How can a small protein grip a site that combines long, positively charged side chains with glycine-rich loops offering little but backbone? That is the problem posed by this target, a BD-FAE-like domain-containing protein from Verrucomicrobiota.

Target sequence: MRPTLTALFALLLAVISSRAADAGFTVEKDVAFLAPDRSERLDVYLPATGGTELRPGFVWIHGGGWTGGTKNEARATNVCGTLARAGYVAVSVDYRLGDGAWPTLLFDCKNAVRFLRAQAARYRIDPARIAVGGGSAGGHLALMVALTAGQPGLEPEGAATPYPGVSSAVRCGVNLYGITNILTRRQVAADGTPGEIRPPEGANLRVYSARDAADPIFRLASPVNHLSPASVPLLTLHGRRDATVDYLQAEELDRVARERGARHELVLLERAGHTFDLETWQRKPLERDLRPVLLEFLARHLR

Starting minibinder, 67 residues: ETNDYDVDEEEVKDALWDRGFTRFPVKMGEETFTVDAIVESTDEAHSATFPLNDLSGFLRWIQALKS

Folding the sequences together gives this model.
């Protein structure tokens, strides 16, 4: 007895559906969200549960020093999977990397927010309930997206966006161990002890097309300088033992937020290093489960 | 001097990216990792192997390459 094409197709759909029920989400990979000549894509993580209620959206922005990384990193999969299981439509985004990437990489991240808003009917997203987050260099970009909506020179315009007139604004931002002030970053020991100021150099100058660390672009590209009473709420998760991004970055953001009347919540993890995420916390020296910390923050500020 | 945890590939890569490296194959083994880093200013390749719990040795090696 030979299976028909219809029977084989039905079996494949049943296997896919069973895997979605086990994981609690499905993934639509490699979705175009930029102009046709761009190769960067995003993946859409969709809750597996049915229903007709609109869902909040979330944009995840990967790290990699603005020169590397992809939407497919374990951190991206783990964060977006956690959020999709909690009922979010989450996207993991690729963006322009490397020499001369600023401001295009920021525009790409803002276009991901515009994509979620423009595609809200397709994915059953509430376009009023979108948040952004990221880790490391992606935390920096997430803060820039959250803090600079509508700012002249920091929005994609004209040919830089397929979504004219669509807002890039988000309701809140999530920063996992990100750069908050490029000019005050420090060298760090392996145990996270901060050392001397480390001005931008090498590839970091080239990303911004800057001649040296005195270039005013670094002040513009530092999230800490965009805090105001109008800023959306921010959450920062940072490890005190972070040997890549000094924890003083997180403390500076928190201090300046208080000084300028911006809403910021800081969770410093005494034992954590760099690159923790929501699903690997038990395999890292973390003192608590970060999933409820993130999800409660999002619940408060997305309604 | 060693960590109380093993580094993962993402932490190794982020440390290199953050310090200005863009060409650095990384191989994660069961007890060690190996990095083949190209120094941008000289275009010279350097290789080293570290225990998974020796972030300090790895960071010192990166710093020496930038000197």

All structures and outcomes here come from computational prediction, not from an assay. Each round makes changes to the template, the best binder so far, and is judged against it.

Round 1. Does E10->A + L59->A impair predicted binding?

Result: Yes, severely, and both changes are dropped. In the binder's first helix, E10 forms a salt bridge with target R75 and hydrogen-bonds to the backbone of A74 and R75. Alanine keeps only a contact with target T275. In the second helix, shortening L59 removes its contact with target A190. Either loss could contribute.

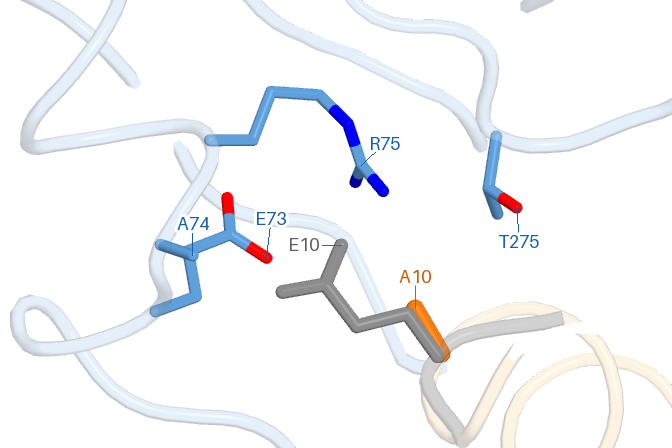
E10->A beside target E73, A74, R75 and T275, with the old side chain gray, the new one orange and target residues blue. These views use one predicted model apiece and draw its polar contacts as dashes; the text follows the consensus of the predictions, so the two can differ.

Round 2. Is the D18->P + S56->A variant predicted to bind worse than the template?

Result: Yes, far worse, so the template stays. Binder D18 pairs with target R185 and R198, whereas proline merely rests against R185 and may also strain the first helix. Binder position 56 grazes target A190 either way, making D18->P the likelier cause.

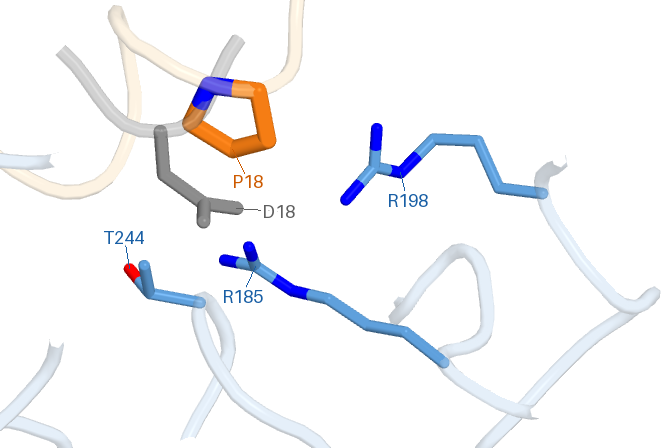
D18->P with target R185, R198 and T244.

Round 3. Which direction does modelled binding move with E10->A + E11->R?

Result: Sharply downward, and neither change is kept. The binder gives up the carboxylate at position 10 that engages target R75, while E11, which lies against target H274, becomes positive. Both plausibly suit this basic site poorly, but the variant cannot be placed reliably.

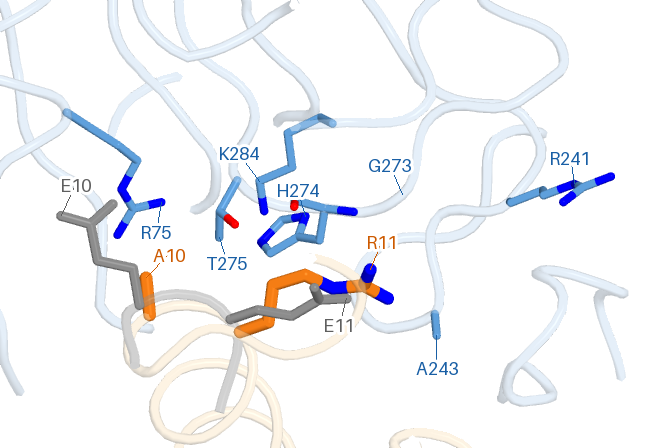
E10->A + E11->R overlaid on the template's pose, near target R75, H274, T275 and K284.

Round 4. Would W17->R + E40->D make the binder better?

Result: Probably not; it looks far worse in the prediction and is discarded. Binder W17 lays its broad ring over target G64, G68 and G69, while loop residue E40 just reaches target R206. The variant's placement is too uncertain to show what replaces these contacts.

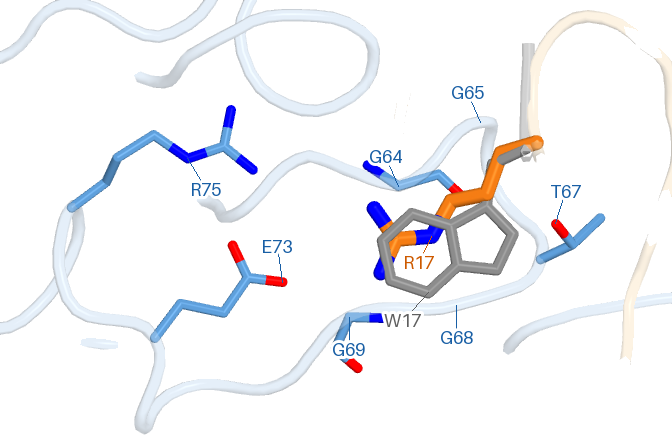
W17->R overlaid on the template's pose, near target G64, G68, G69 and R75.

Round 5. Is E10->K + G20->I harmful or helpful to predicted binding?

Result: Very harmful, apparently, so the template stands. Lysine puts a positive charge where binder E10 pairs with target R75. Isoleucine adds bulk and limits flexibility in a binder loop that skims target A203. Repulsion and crowding are both plausible, though no dependable pose confirms either.

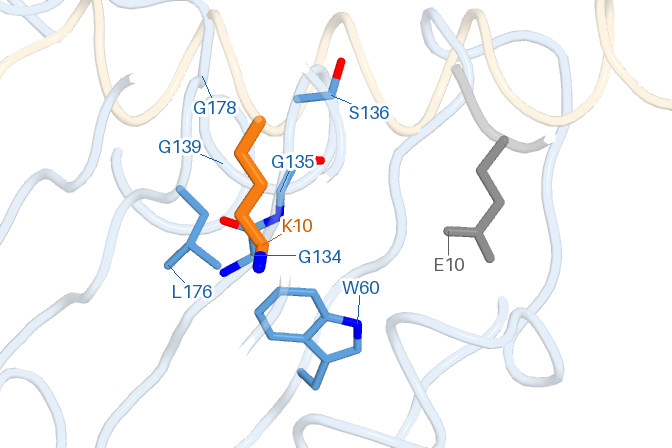
E10->K overlaid on the template's pose, with target residues including W60, G135, S136 and L176.

Round 6. Does E10->R + D14->Q impair computed binding?

Result: Yes, greatly, and the pair is rejected. Binder E10 and D14, a helical turn apart, both form salt bridges with target R75, and D14 also hydrogen-bonds to target H274. The new contacts are uncertain, but removing both negative charges probably undoes this anchor.

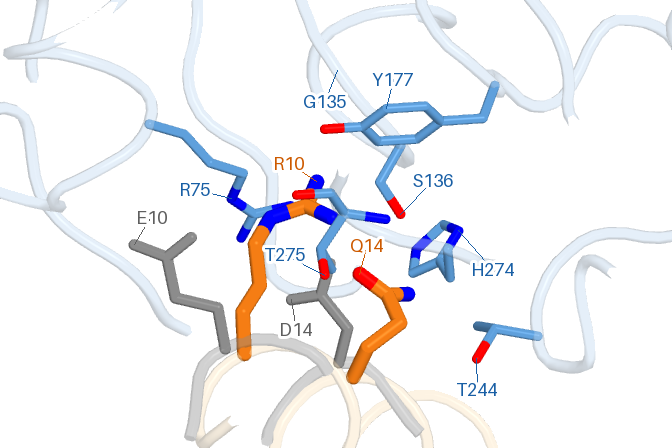
E10->R + D14->Q overlaid on the template's pose, near target R75, S136, H274 and T275.

Round 7. Is the N3->V + D43->G variant expected to bind worse than the template?

Result: No, it is predicted to bind better and becomes the template. Binder N3 has no lasting target contact, while valine brushes target A190, a small nonpolar partner. Binder position 43, in a strand, stays off the interface. So light a touch does not clearly explain the gain.

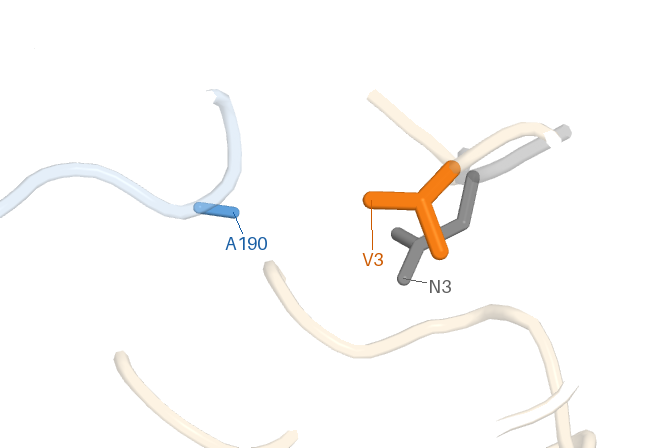
N3->V beside target A190.

Round 8. Which direction does predicted binding move with W17->F + E40->D?

Result: Steeply downward, and the changes are set aside. The smaller ring still covers target G64 and G68 but misses G69. Binder E40 forms a salt bridge with target R206 in this template, which the shorter aspartate loses. How much either loss matters is unclear.

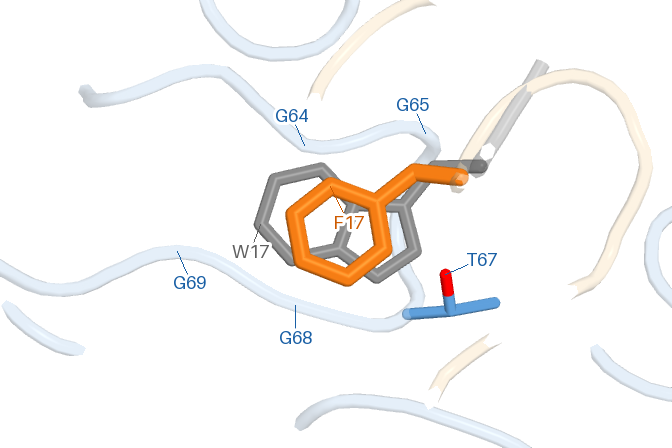
W17->F against target G64, G65, T67, G68 and G69.

Round 9. Would P25->K + S41->K make the binder better?

Result: Probably, yes; predicted binding improves, and both lysines join the template. Neither binder position, 25 in a strand or 41 in a loop, holds a target contact before or after, and binder K66 loses its salt bridge with target E201. The contacts do not explain the improvement; an effect on the binder's own fold is possible.

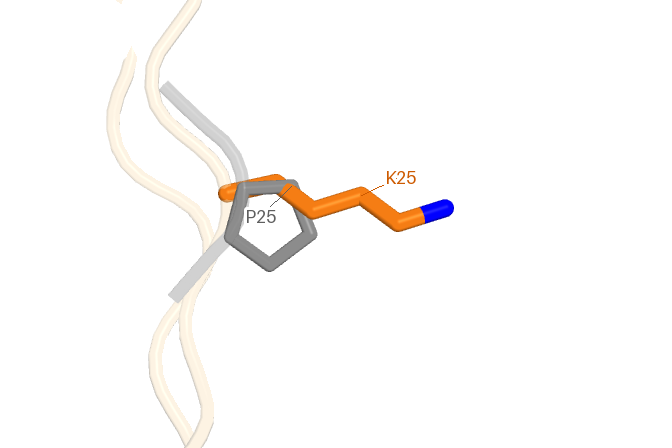
P25->K, with no target residue near enough to draw.

Round 10. Is W17->F + E40->D harmful or helpful on this template?

Result: Neither, apparently; predicted binding is about level, and the template stays. Phenylalanine trades target G69 for T67 while retaining G64 and G68, and binder D40 only grazes target R206. The same pair is very costly in round 8, so tolerance seems to depend on the rest of the binder.

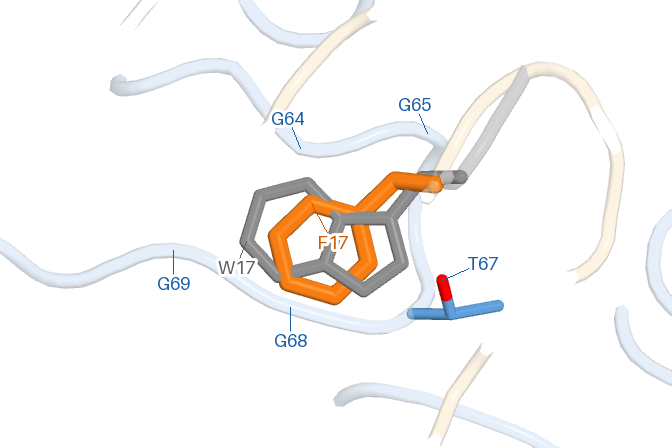
W17->F beside target G64, T67, G68 and G69.

Round 11. Does W17->R + E40->D impair modelled binding on this template?

Result: No; it is left roughly intact, though the changes are not adopted. Arginine lies along target G64 and G68 without reaching G69, and the salt bridge to target R206 disappears. Unlike the starting design in round 4, this template appears able to manage without a ring at position 17.

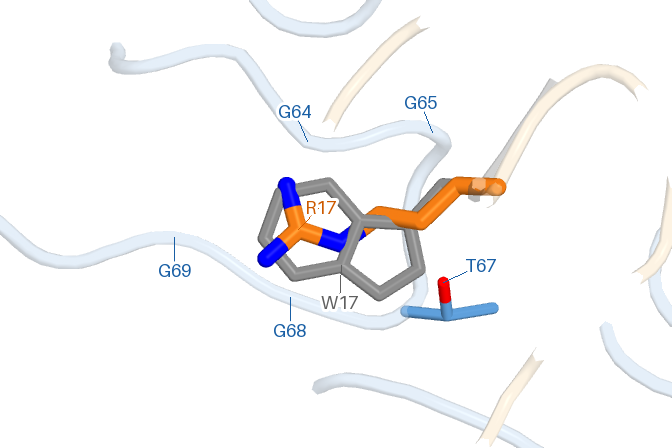
W17->R beside target G64, T67, G68 and G69.

Round 12. Is the T22->D + K66->L variant predicted to bind worse than the template?

Result: Yes, it is worse, and is dropped. Binder T22 has no consistent partner here, and aspartate gains a salt bridge with target R206. Leucine loses the faint contact of binder K66 with target E201. The contacts leave the decline unexplained, and show that an added salt bridge guarantees nothing.

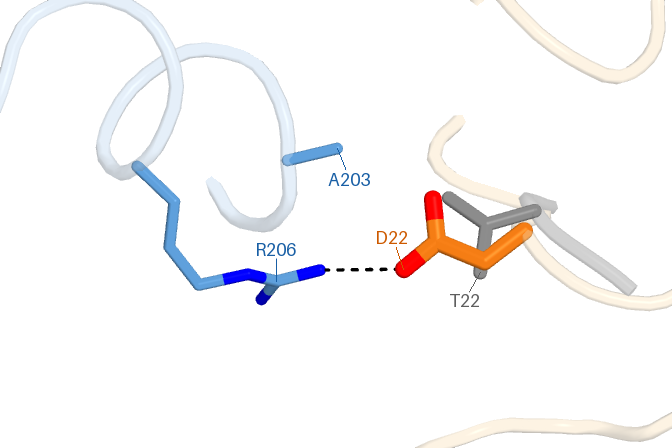
T22->D with target A203 and R206.

Round 13. Which direction does computed binding move with W17->F + L65->A?

Result: Nowhere; it stays about flat, and the template is retained. The ring again exchanges target G69 for T67, which binder T22 now also touches. Binder position 65, in the second helix, engages the target in neither form, which may be why trimming it is tolerated.

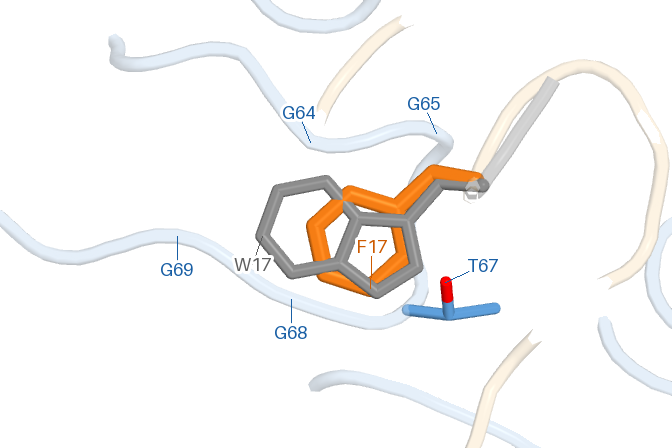
W17->F near target G64, G65, T67, G68 and G69.

Round 14. Would V12->A + W17->F make the binder better?

Result: Probably not; predicted binding looks unchanged, so neither is carried forward. Binder position 12 sits in the first helix but has no regular target partner as valine or alanine. Phenylalanine covers target G64, T67 and G68, apparently an adequate substitute for tryptophan in this template.

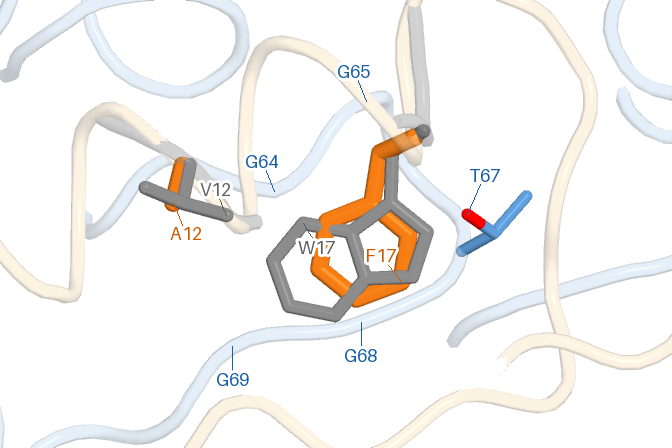
V12->A + W17->F, with target G64, T67, G68 and G69.

Round 15. Is E40->D + K66->L harmful or helpful to predicted binding?

Result: Neither, apparently, and the template holds. The salt bridge to target R206 fades to a glancing contact, and the light touch on target E201 goes, so both seem dispensable. Because K66->L is tolerated here, suspicion for round 12 falls on T22->D, although that change is not tested alone.

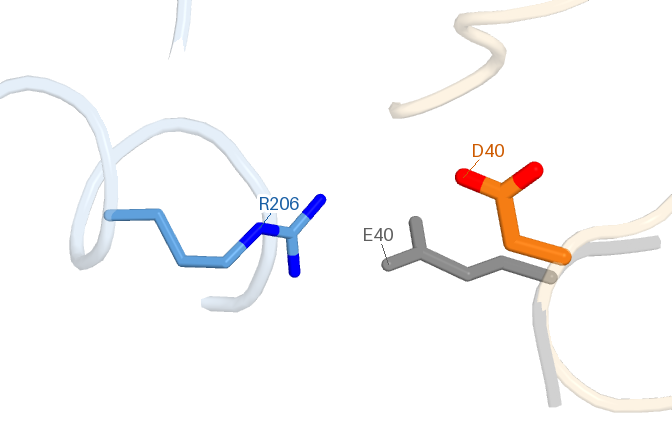
E40->D beside target R206.

Round 16. Does V3->N + Q63->E impair predicted binding?

Result: No; it is left much as it was, and the template is kept. Restoring asparagine removes the slight contact with target A190, while binder position 63 stays off the interface. Binder Y5 and L55 also lose contact with target G273 and A190, respectively. Valine at position 3 thus seems unnecessary in this setting.

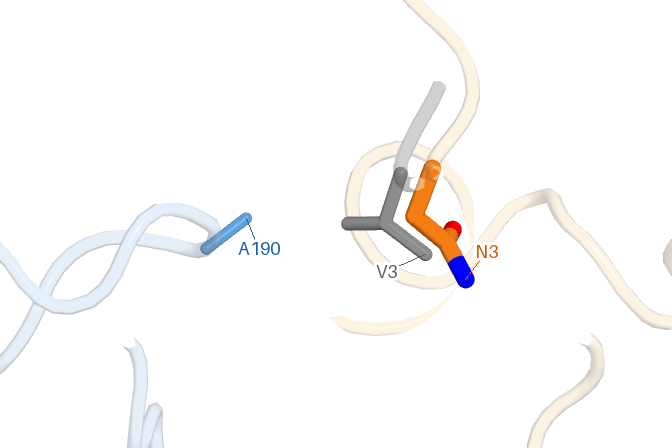
V3->N beside target A190.

The best design overall comes from round 9 and carries N3->V + P25->K + S41->K + D43->G. It is predicted to bind far better than the starting design, with a confidently modelled interface.

Final sequence: ETVDYDVDEEEVKDALWDRGFTRFKVKMGEETFTVDAIVEKTGEAHSATFPLNDLSGFLRWIQALKS

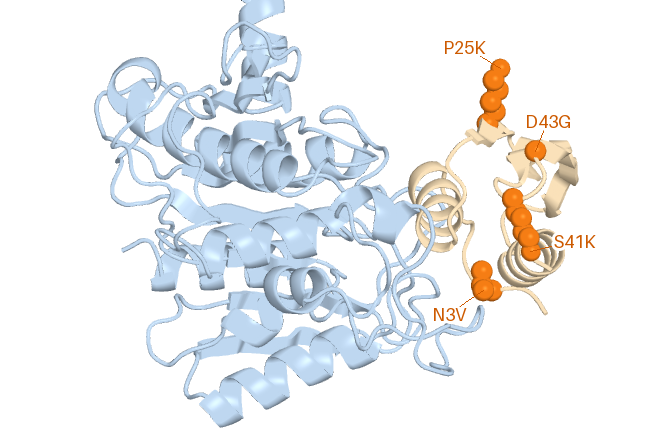
The final complex, with the target pale blue, the binder pale orange and the side chains that differ from the start as orange spheres.

For this target, the predictions favor an acidic face on the binder's first helix: E10 for target R75 and the neighboring backbone, D14 for target G64, S136 and H274, and D18 for target R185 and R198. Every variant replacing one of these fares far worse, though always alongside another change. The target's glycine-rich loop is most dependably covered by binder W17, with phenylalanine or arginine tolerated only once K25 and S41->K are present.

Around this core, the modelled binder uses acidic D4, D6, D8, E11 and E31 to meet the target's R75, R241, R283 and K284, and nonpolar L55 and L59 to meet target A190, though their individual worth is untested. The predictions also favor keeping binder K25 and K41 together, despite their lack of direct contacts. They argue against alanine or a positive charge at binder position 10, proline at 18 and, more tentatively, an extra acid at 22.